# Side-chain changes at the interface of a minibinder with Helicobacter FliJ

The target is the flagellar protein FliJ from Helicobacter, taken here as this sequence: MKTKFDQLINAQKRKLDMCEMQIVRHNNEIAALQSQISALIDQISKMQIPKGGSFDVFLQANARKRVLVSDIDSHQARISAHKAEISKLEALYRTLYLEYEKLKHIQEKERENIIKAFKKRESKELDEIAILLHKKERA

The starting design is a minibinder of 82 residues: SNVRESKEFQELFEKVSKKMSEIKEKLKDKDPEKMFEINLILDDGLLEYGELFEKLEDASLEEKKEEAEKLVEEYKKKAEAV

Backbone model:
Amino acid sequence: MKTKFDQLINAQKRKLDMCEMQIVRHNNEIAALQSQISALIDQISKMQIPKGGSFDVFLQANARKRVLVSDIDSHQARISAHKAEISKLEALYRTLYLEYEKLKHIQEKERENIIKAFKKRESKELDEIAILLHKKERA
Amino acid sequence: SNVRESKEFQELFEKVSKKMSEIKEKLKDKDPEKMFEINLILDDGLLEYGELFEKLEDASLEEKKEEAEKLVEEYKKKAEAV
């Protein structure tokens, strides 16, 4: 049987799941950007300026290298932005988790009280039956 | 510009470039994990060489050589400080 608290708990759990999914998406983007940065660093490390080459050859090679360095800087900025979003989502997750735990505690307390009341009523019924059976035996 | 086309400019650039390469090799053995930054710093030194030589257009060859040596030492220290 579903109760009012079951619906609230499930809604809160869906909010937690959505928040986790957004964090996973940001971490996946960070990992992809880090891989691209590693590839760019490797590409730059393999760029050689010929020994004995002219200053103009150096200028052209260095300009190409600096374009790739600019790409690295851009990716690092995007990683920082994703990390900032994750920090916001982690704070939200903690708030949602505390509310979820509160709802579960209230529900467990309510279930305990329902069980106690049922057991108390059952015990009273069994006592009444025993009294009636005792009276019948004396008759 | 006319300065960058001169044989004097190119010959001195080749010497500066060779010294920068020697610094790269020595630091590569000591601090391989820092070489990305070190390479960029030493490449900045080579860019500054072009500007320095233009500013010193009227200077003697000996003055240009002295200033190029100072430039190499300056960037060597920057690279070592990484």
């Amino acid at each position: 049987m579903k109760t009012k608290f079951d619906q609230l708990i499930n809604a809160q759990k869906r909010k937690l799941d959505m928040c986790e999914m957004q964090i996973v998406r940001h971490n996946n983007e960070i990992a992809a950007l880090q891989s691209q940065i590693s590839a760019l660093i490797d590409q730059i490390s393999k760029m050689q300026i010929p020994k004995g080459g002219s200053f103009d050859v150096f200028l052209q090679a260095n300009a190409r290298k600096r374009v790739l360095v600019s790409d690295i800087d851009s990716h690092q900025a995007r990683i920082s932005a994703h990390k900032a979003e994750i920090s916001k989502l982690e704070a939200l997750y903690r708030t949602l988790y505390l509310e979820y735990e509160k709802l579960k505690h209230i529900q467990e307390k309510e279930r305990e009280n329902i069980i106690k009341a049922f057991k108390k009523r059952e015990s009273k019924e069994l006592d009444e039956i025993a009294i009636l059976l005792h009276k019948k035996e004396r008759a | 510009s006319n300065v960058r086309e001169s044989k004097e400019f190119q010959e001195l650039f080749e010497k500066v470039s060779k010294k920068m390469s020697e610094i790269k090799e020595k630091l590569k053995d000591k601090d391989p994990e820092k070489m990305f930054e070190i390479n960029l710093i030493l490449d900045d030194g080579l860019l500054e060489y072009g500007e320095l030589f233009e500013k010193l257009e009227d200077a003697s060859l000996e003055e240009k050589k002295e200033e190029a040596e100072k430039l190499v030492e300056e960037y060597k220290k920057k690279a070592e400080a990484v």

The site on FliJ comprises two helical stretches and the loop that joins them. In the starting model, binder Arg4, Phe9, Phe13 and Tyr49 gather around target Phe55, while binder Phe13, Asp43, Leu46 and Leu47 meet target Phe58. The binder's second helix also places Phe36 and Leu40 against aliphatic target side chains, and its Asp43 and Asp44 form salt bridges with target Lys65 and Arg66, respectively.

All structures and binding outcomes described here are computational predictions, and none comes from an assay. Each candidate carries one change and is compared with the reference, the best design up to that point.

## The aromatic patch and its borders

The first candidate, L47M, leaves predicted binding essentially unchanged. Leu47, on the binder's second helix, rests against target Phe58. Methionine preserves that contact and extends to target Leu59 and Asn62. The longer, more flexible side chain thus reaches more of the target without evident benefit, and the starting design remains the reference.

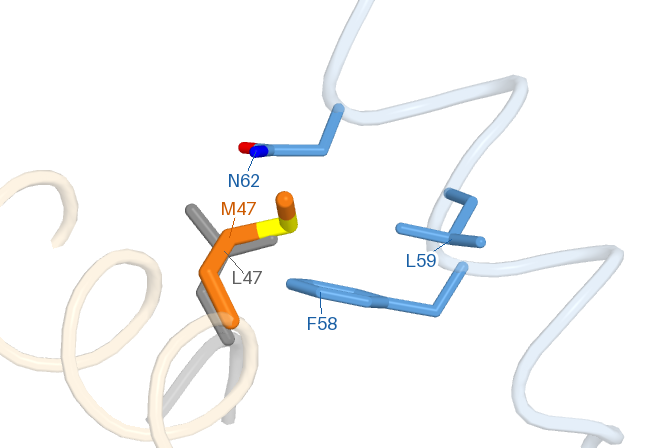
L47M beside target Phe58, Leu59 and Asn62, with the old side chain in gray, the new one in orange and target residues in blue. Dashes in these pictures mark polar contacts in a single prediction; the text follows the consensus of the predictions, so the two can differ.

F13M, on the binder's first helix, ranks worse. The phenylalanine lies against target Ser54, Phe55 and Phe58, whereas the methionine variant cannot be placed reliably, so its contacts are unknown. Methionine is also hydrophobic, which suggests that the flat, rigid shape of the ring matters beside the target's own rings. Phe13 is kept.

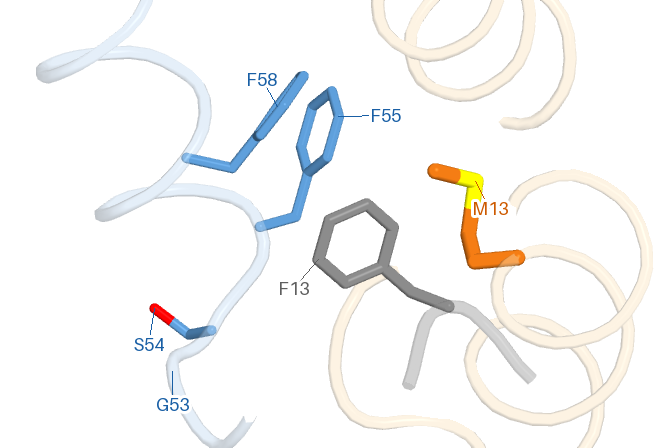
F13M with target Gly53, Ser54, Phe55 and Phe58.

With L47E, the candidate ranks about level with the reference. Glutamate gives up the contact with target Phe58, but touches Leu59, hydrogen-bonds to Asn62 and forms a salt bridge with Arg66. Binder Leu40 also gains a contact with target Lys65. Position 47 appears to sit between nonpolar and polar surface, where one kind of interaction can replace the other. The change is not adopted.

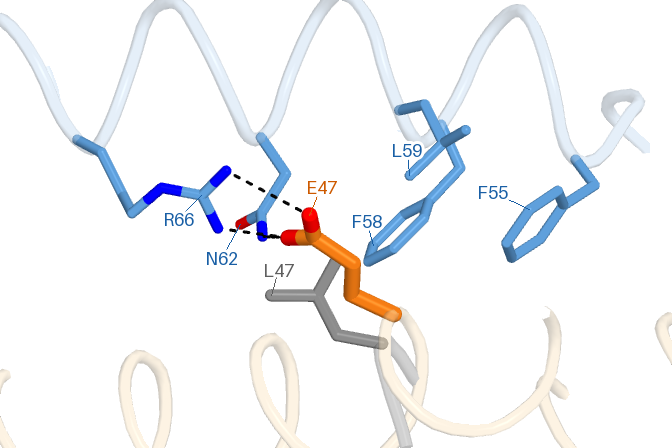
L47E among target Phe55, Phe58, Leu59, Asn62 and Arg66.

F13E is predicted to diminish binding severely. In place of the ring's contacts with target Ser54, Phe55 and Phe58, the model offers no trustworthy arrangement. A plausible reason for a larger loss than with methionine is that glutamate both removes the ring and brings a charge to a nonpolar patch, where shedding water would be costly.

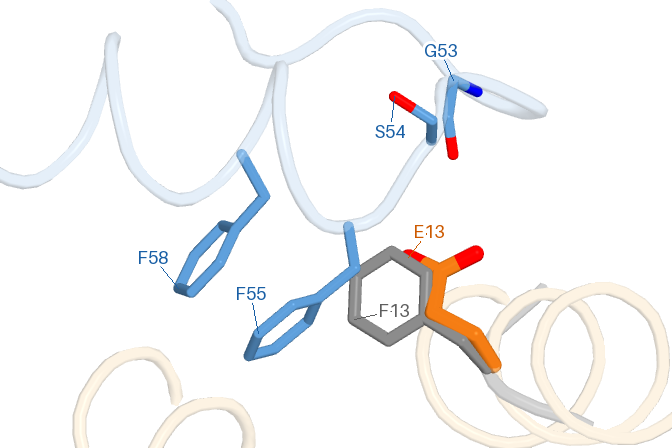
F13E, superimposed on the earlier design's pose, with target Gly53, Ser54, Phe55 and Phe58.

## The second helix and the aliphatic surface

The change L40F makes no appreciable difference to the ranking. Binder Leu40 touches target Arg66 and Val69, and its backbone hydrogen-bonds to Arg66. Phenylalanine retains only the Val69 contact, and the salt bridge from binder Asp44 to Arg66 disappears. Meanwhile, binder Lys24 gains a hydrogen bond to the backbone of target Met47, and binder Met35 meets target Ser45. These gains and losses may cancel, and Leu40 stays.

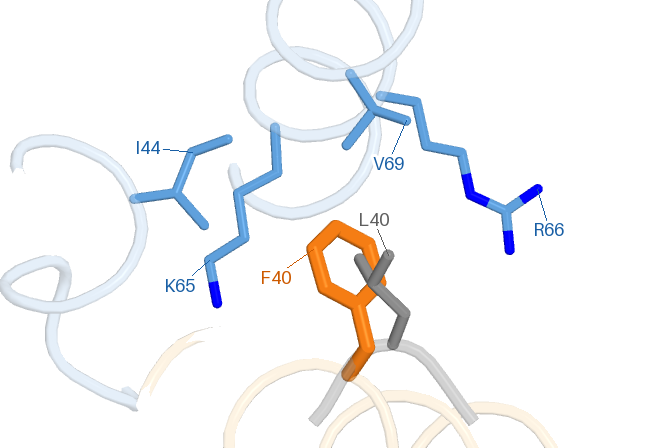
L40F with target Ile44, Lys65, Arg66 and Val69.

F36L comes out ahead in the prediction. Binder Phe36 contacts target Ile41, Ile44 and Ile72, while the smaller leucine keeps only Ile44 in this model. Nearby, however, binder Asn39 gains a hydrogen bond to target Lys65, and binder Leu40 settles against the same lysine. Reduced bulk may let the second helix seat more favorably, so that the benefit appears at neighboring residues. The F36L design becomes the reference.

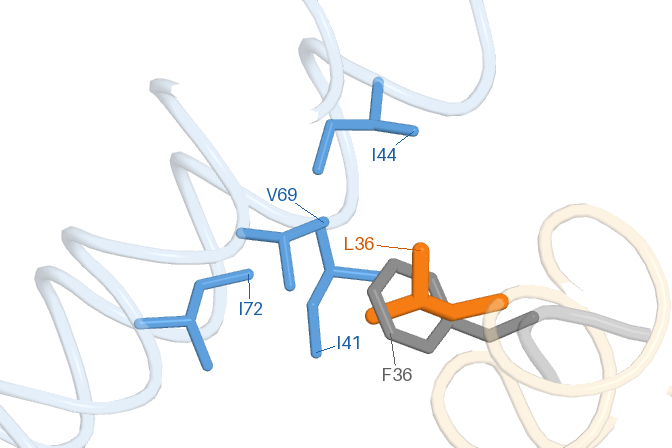
F36L with target Ile41, Ile44, Val69 and Ile72.

## Around target Phe55 and Ile41

When F13Q is made in this reference, the modelled interaction gets weaker. Glutamine still touches target Phe55 but no longer Ser54 or Phe58. Binder Gln10 also loses its contact with Ser54 and its hydrogen bond to the Phe55 backbone. Nonpolar, charged and neutral polar replacements have all fared worse, which supports the inference that this patch favors an aromatic ring at binder position 13.

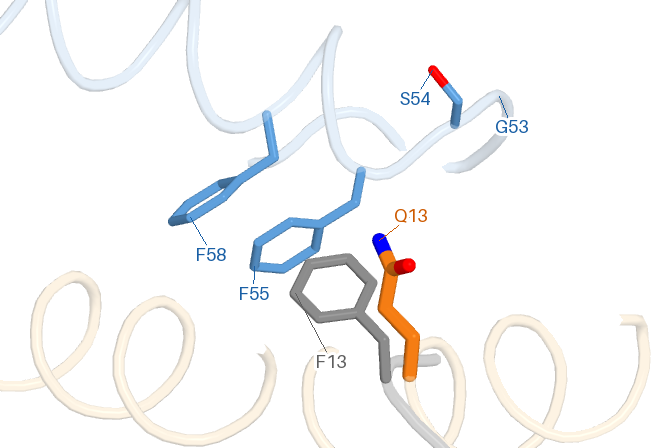
F13Q with target Gly53, Ser54, Phe55 and Phe58.

Predicted binding is about the same after Q10D. Gln10, on the binder's first helix, touches target Ser54 and hydrogen-bonds to the backbone of Phe55, whereas the shorter aspartate makes no persistent contact. These interactions seem dispensable, so their loss is unlikely to be the main reason for the F13Q result. The reference retains Gln10.

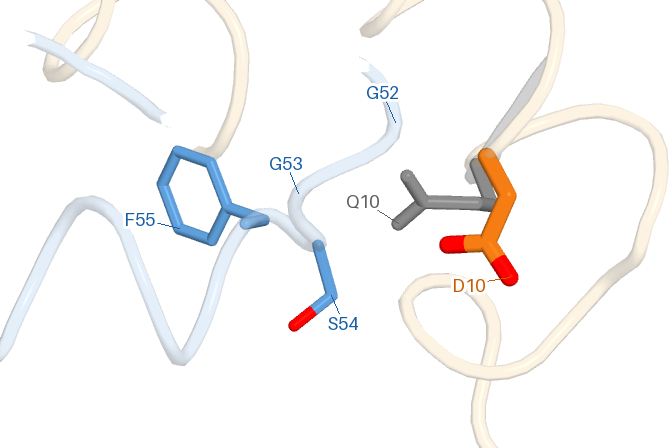
Q10D beside target Gly52, Gly53, Ser54 and Phe55.

E33V, near the start of the binder's second helix, ranks neither better nor worse. Glutamate only grazes target Ile41, and valine does the same. A hydrophobic side chain might be expected to suit an isoleucine neighbor, but valine is perhaps too short to bury much surface from here.

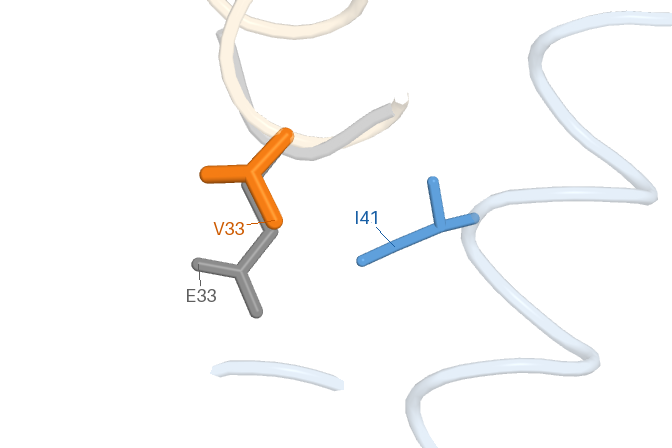
E33V and target Ile41.

At the same position, E33Q also leaves the modelled interaction about as strong as before. Glutamine removes the charge while preserving the length, and it turns the glancing contact with target Ile41 into a fuller one. Since this brings no advantage, the position appears peripheral, and Glu33 is kept.

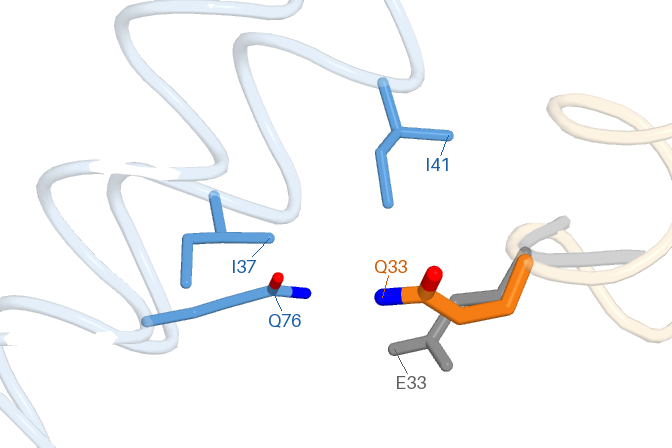
E33Q with target Ile37, Ile41 and Gln76.

The R4L candidate finishes even with the reference. Arg4, in the binder's N-terminal loop, lies against target Phe55. Leucine only brushes that ring, and binder Gln10 loses its contact with target Ser54. Although Arg4 and Phe13 both contact Phe55, the loop residue seems to contribute much less. The change is not carried forward.

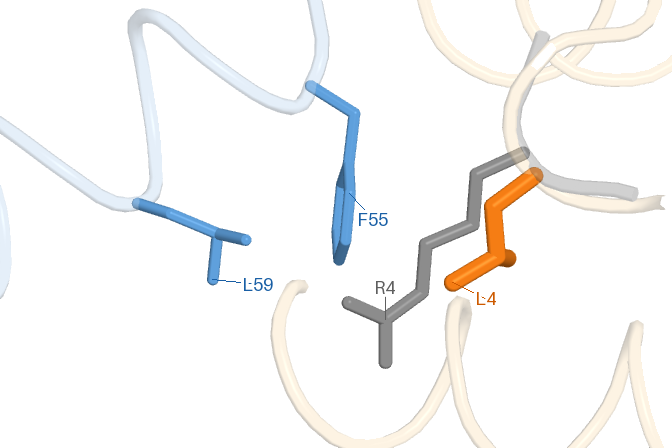
R4L with target Phe55 and Leu59.

## The target's connecting loop

K24Q, on the binder's first helix, is predicted to boost binding. Lys24 has no lasting contact with the target in the reference. Glutamine hydrogen-bonds to the backbone of target Met47 and Ile49 and also rests against Ile49. Further contacts appear along the helix: binder Ser17 hydrogen-bonds to the backbone of target Pro50, binder Lys18 meets target Lys51, and binder Met20 meets target Ile49.

An amide can both donate and accept hydrogen bonds, whereas the charged tip of lysine can only donate. This probably suits the exposed backbone of the loop and helps hold it along the first helix. The design carrying F36L/K24Q becomes the reference.

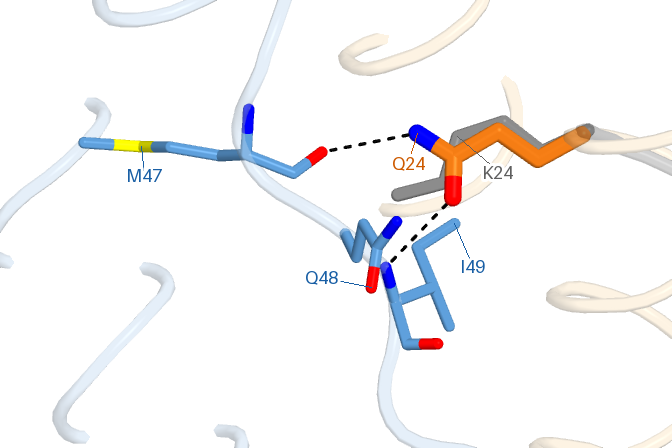
K24Q, with the old binder superimposed on the new pose, beside target Met47, Gln48 and Ile49.

With N39H, on the second helix, predicted binding is reduced. Binder Asn39 hydrogen-bonds to the backbone of target Ile44 and Met47, and both touches and hydrogen-bonds to Lys65. Histidine preserves the Met47 and Lys65 interactions and adds packing against Met47, but loses the bond to Ile44. Elsewhere, binder Gln24 loses its bond to target Met47, and binder Met35 and Leu40 part from target Ser45 and Lys65, respectively. The ring may be too bulky for a network that accommodates a small amide, and Asn39 is retained.

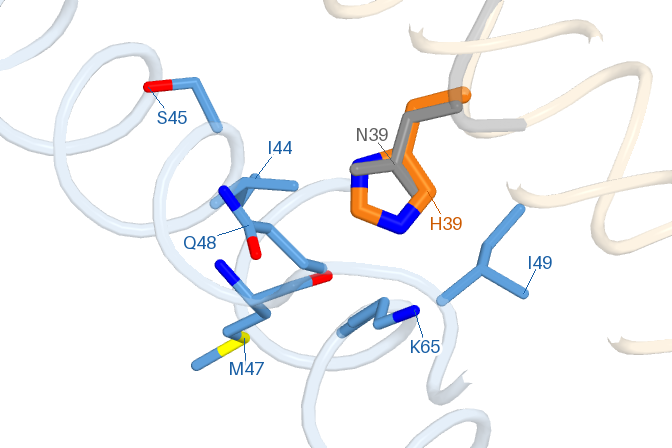
N39H among target Ile44, Ser45, Met47, Gln48, Ile49 and Lys65.

## The rim and the outer surface

V3I has no discernible effect on predicted binding. Neither valine nor isoleucine holds a contact with the target from this position in the binder's N-terminal loop. The added carbon presumably has nothing to engage, and the reference stands.

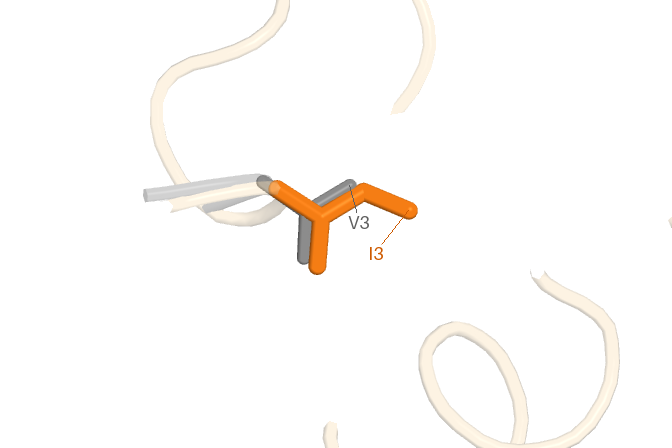
V3I, with no target residue near enough to be drawn.

The P32K candidate ranks alongside the reference. Pro32, at the start of the binder's second helix, skims target Ile41 and Ser45. Lysine instead reaches target Asp42 and forms a salt bridge with it. Ion pairs at an exposed rim compete with water and restrict a flexible side chain, which may explain why this one brings no gain. Pro32 remains.

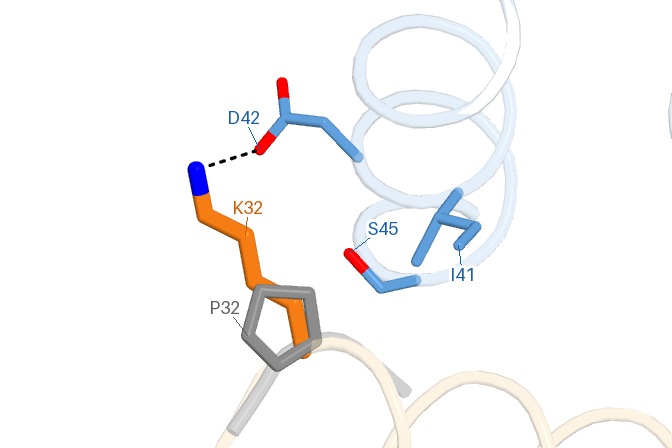
P32K with target Ile41, Asp42 and Ser45.

After E67Q, predicted binding is effectively unchanged. This position lies on the binder's third helix, and neither glutamate nor glutamine engages the target in a sustained way. Removing a charge away from the site appears to matter little, and the change is not adopted.

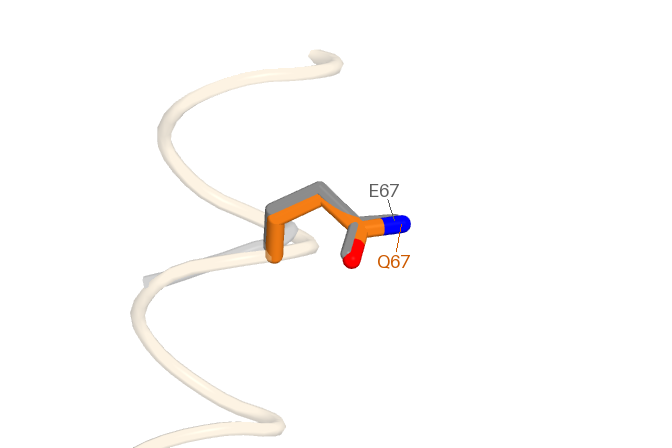
E67Q, with no target residue within drawing distance.

## The interface as a whole

The best design carries K24Q/F36L and ranks far better than the starting design, with a confidently predicted interface. In its model, binder Leu36 contacts target Ile41 as well as Ile44, and binder Ser21 and Leu42 join Met20 and Gln24 around target Ile49.

Its sequence is: SNVRESKEFQELFEKVSKKMSEIQEKLKDKDPEKMLEINLILDDGLLEYGELFEKLEDASLEEKKEEAEKLVEEYKKKAEAV

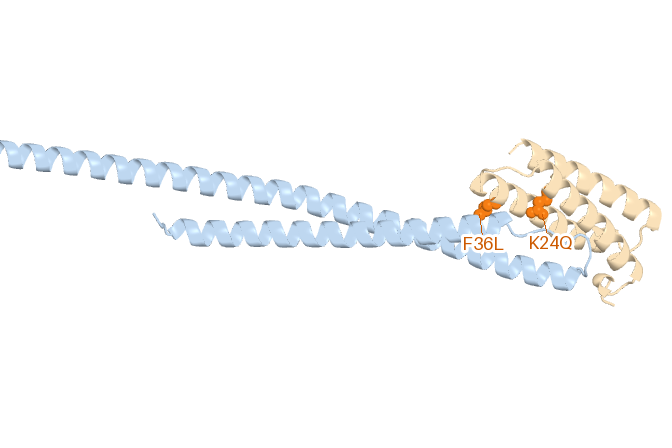
The final complex, with the target in pale blue, the binder in pale orange and the side chains changed by K24Q/F36L as orange spheres.

The predictions favor a binder that presents an aromatic ring at position 13 to target Phe55 and Phe58, with nonpolar neighbors such as binder Phe9 and Leu46 completing the patch in the model. Toward the target's connecting loop they favor neutral amides, Gln24 and Asn39, which hydrogen-bond to the target backbone between Ile44 and Ile49. At binder position 36, facing target Ile41 and Ile44, they prefer leucine to the bulkier phenylalanine. Binder Asp43 and Asp44 complement target Lys65 and Arg66, although no candidate changes them directly.

The changes to avoid, according to the predictions, are methionine, glutamine and especially glutamate at binder position 13, and histidine at position 39. Binder positions 3, 4, 10, 32, 33, 40, 47 and 67 tolerate the replacements tried but gain nothing from them. An added contact or salt bridge at the rim is not enough in these models; the favored side chains fit their own sites while also bringing neighboring binder residues into contact with FliJ.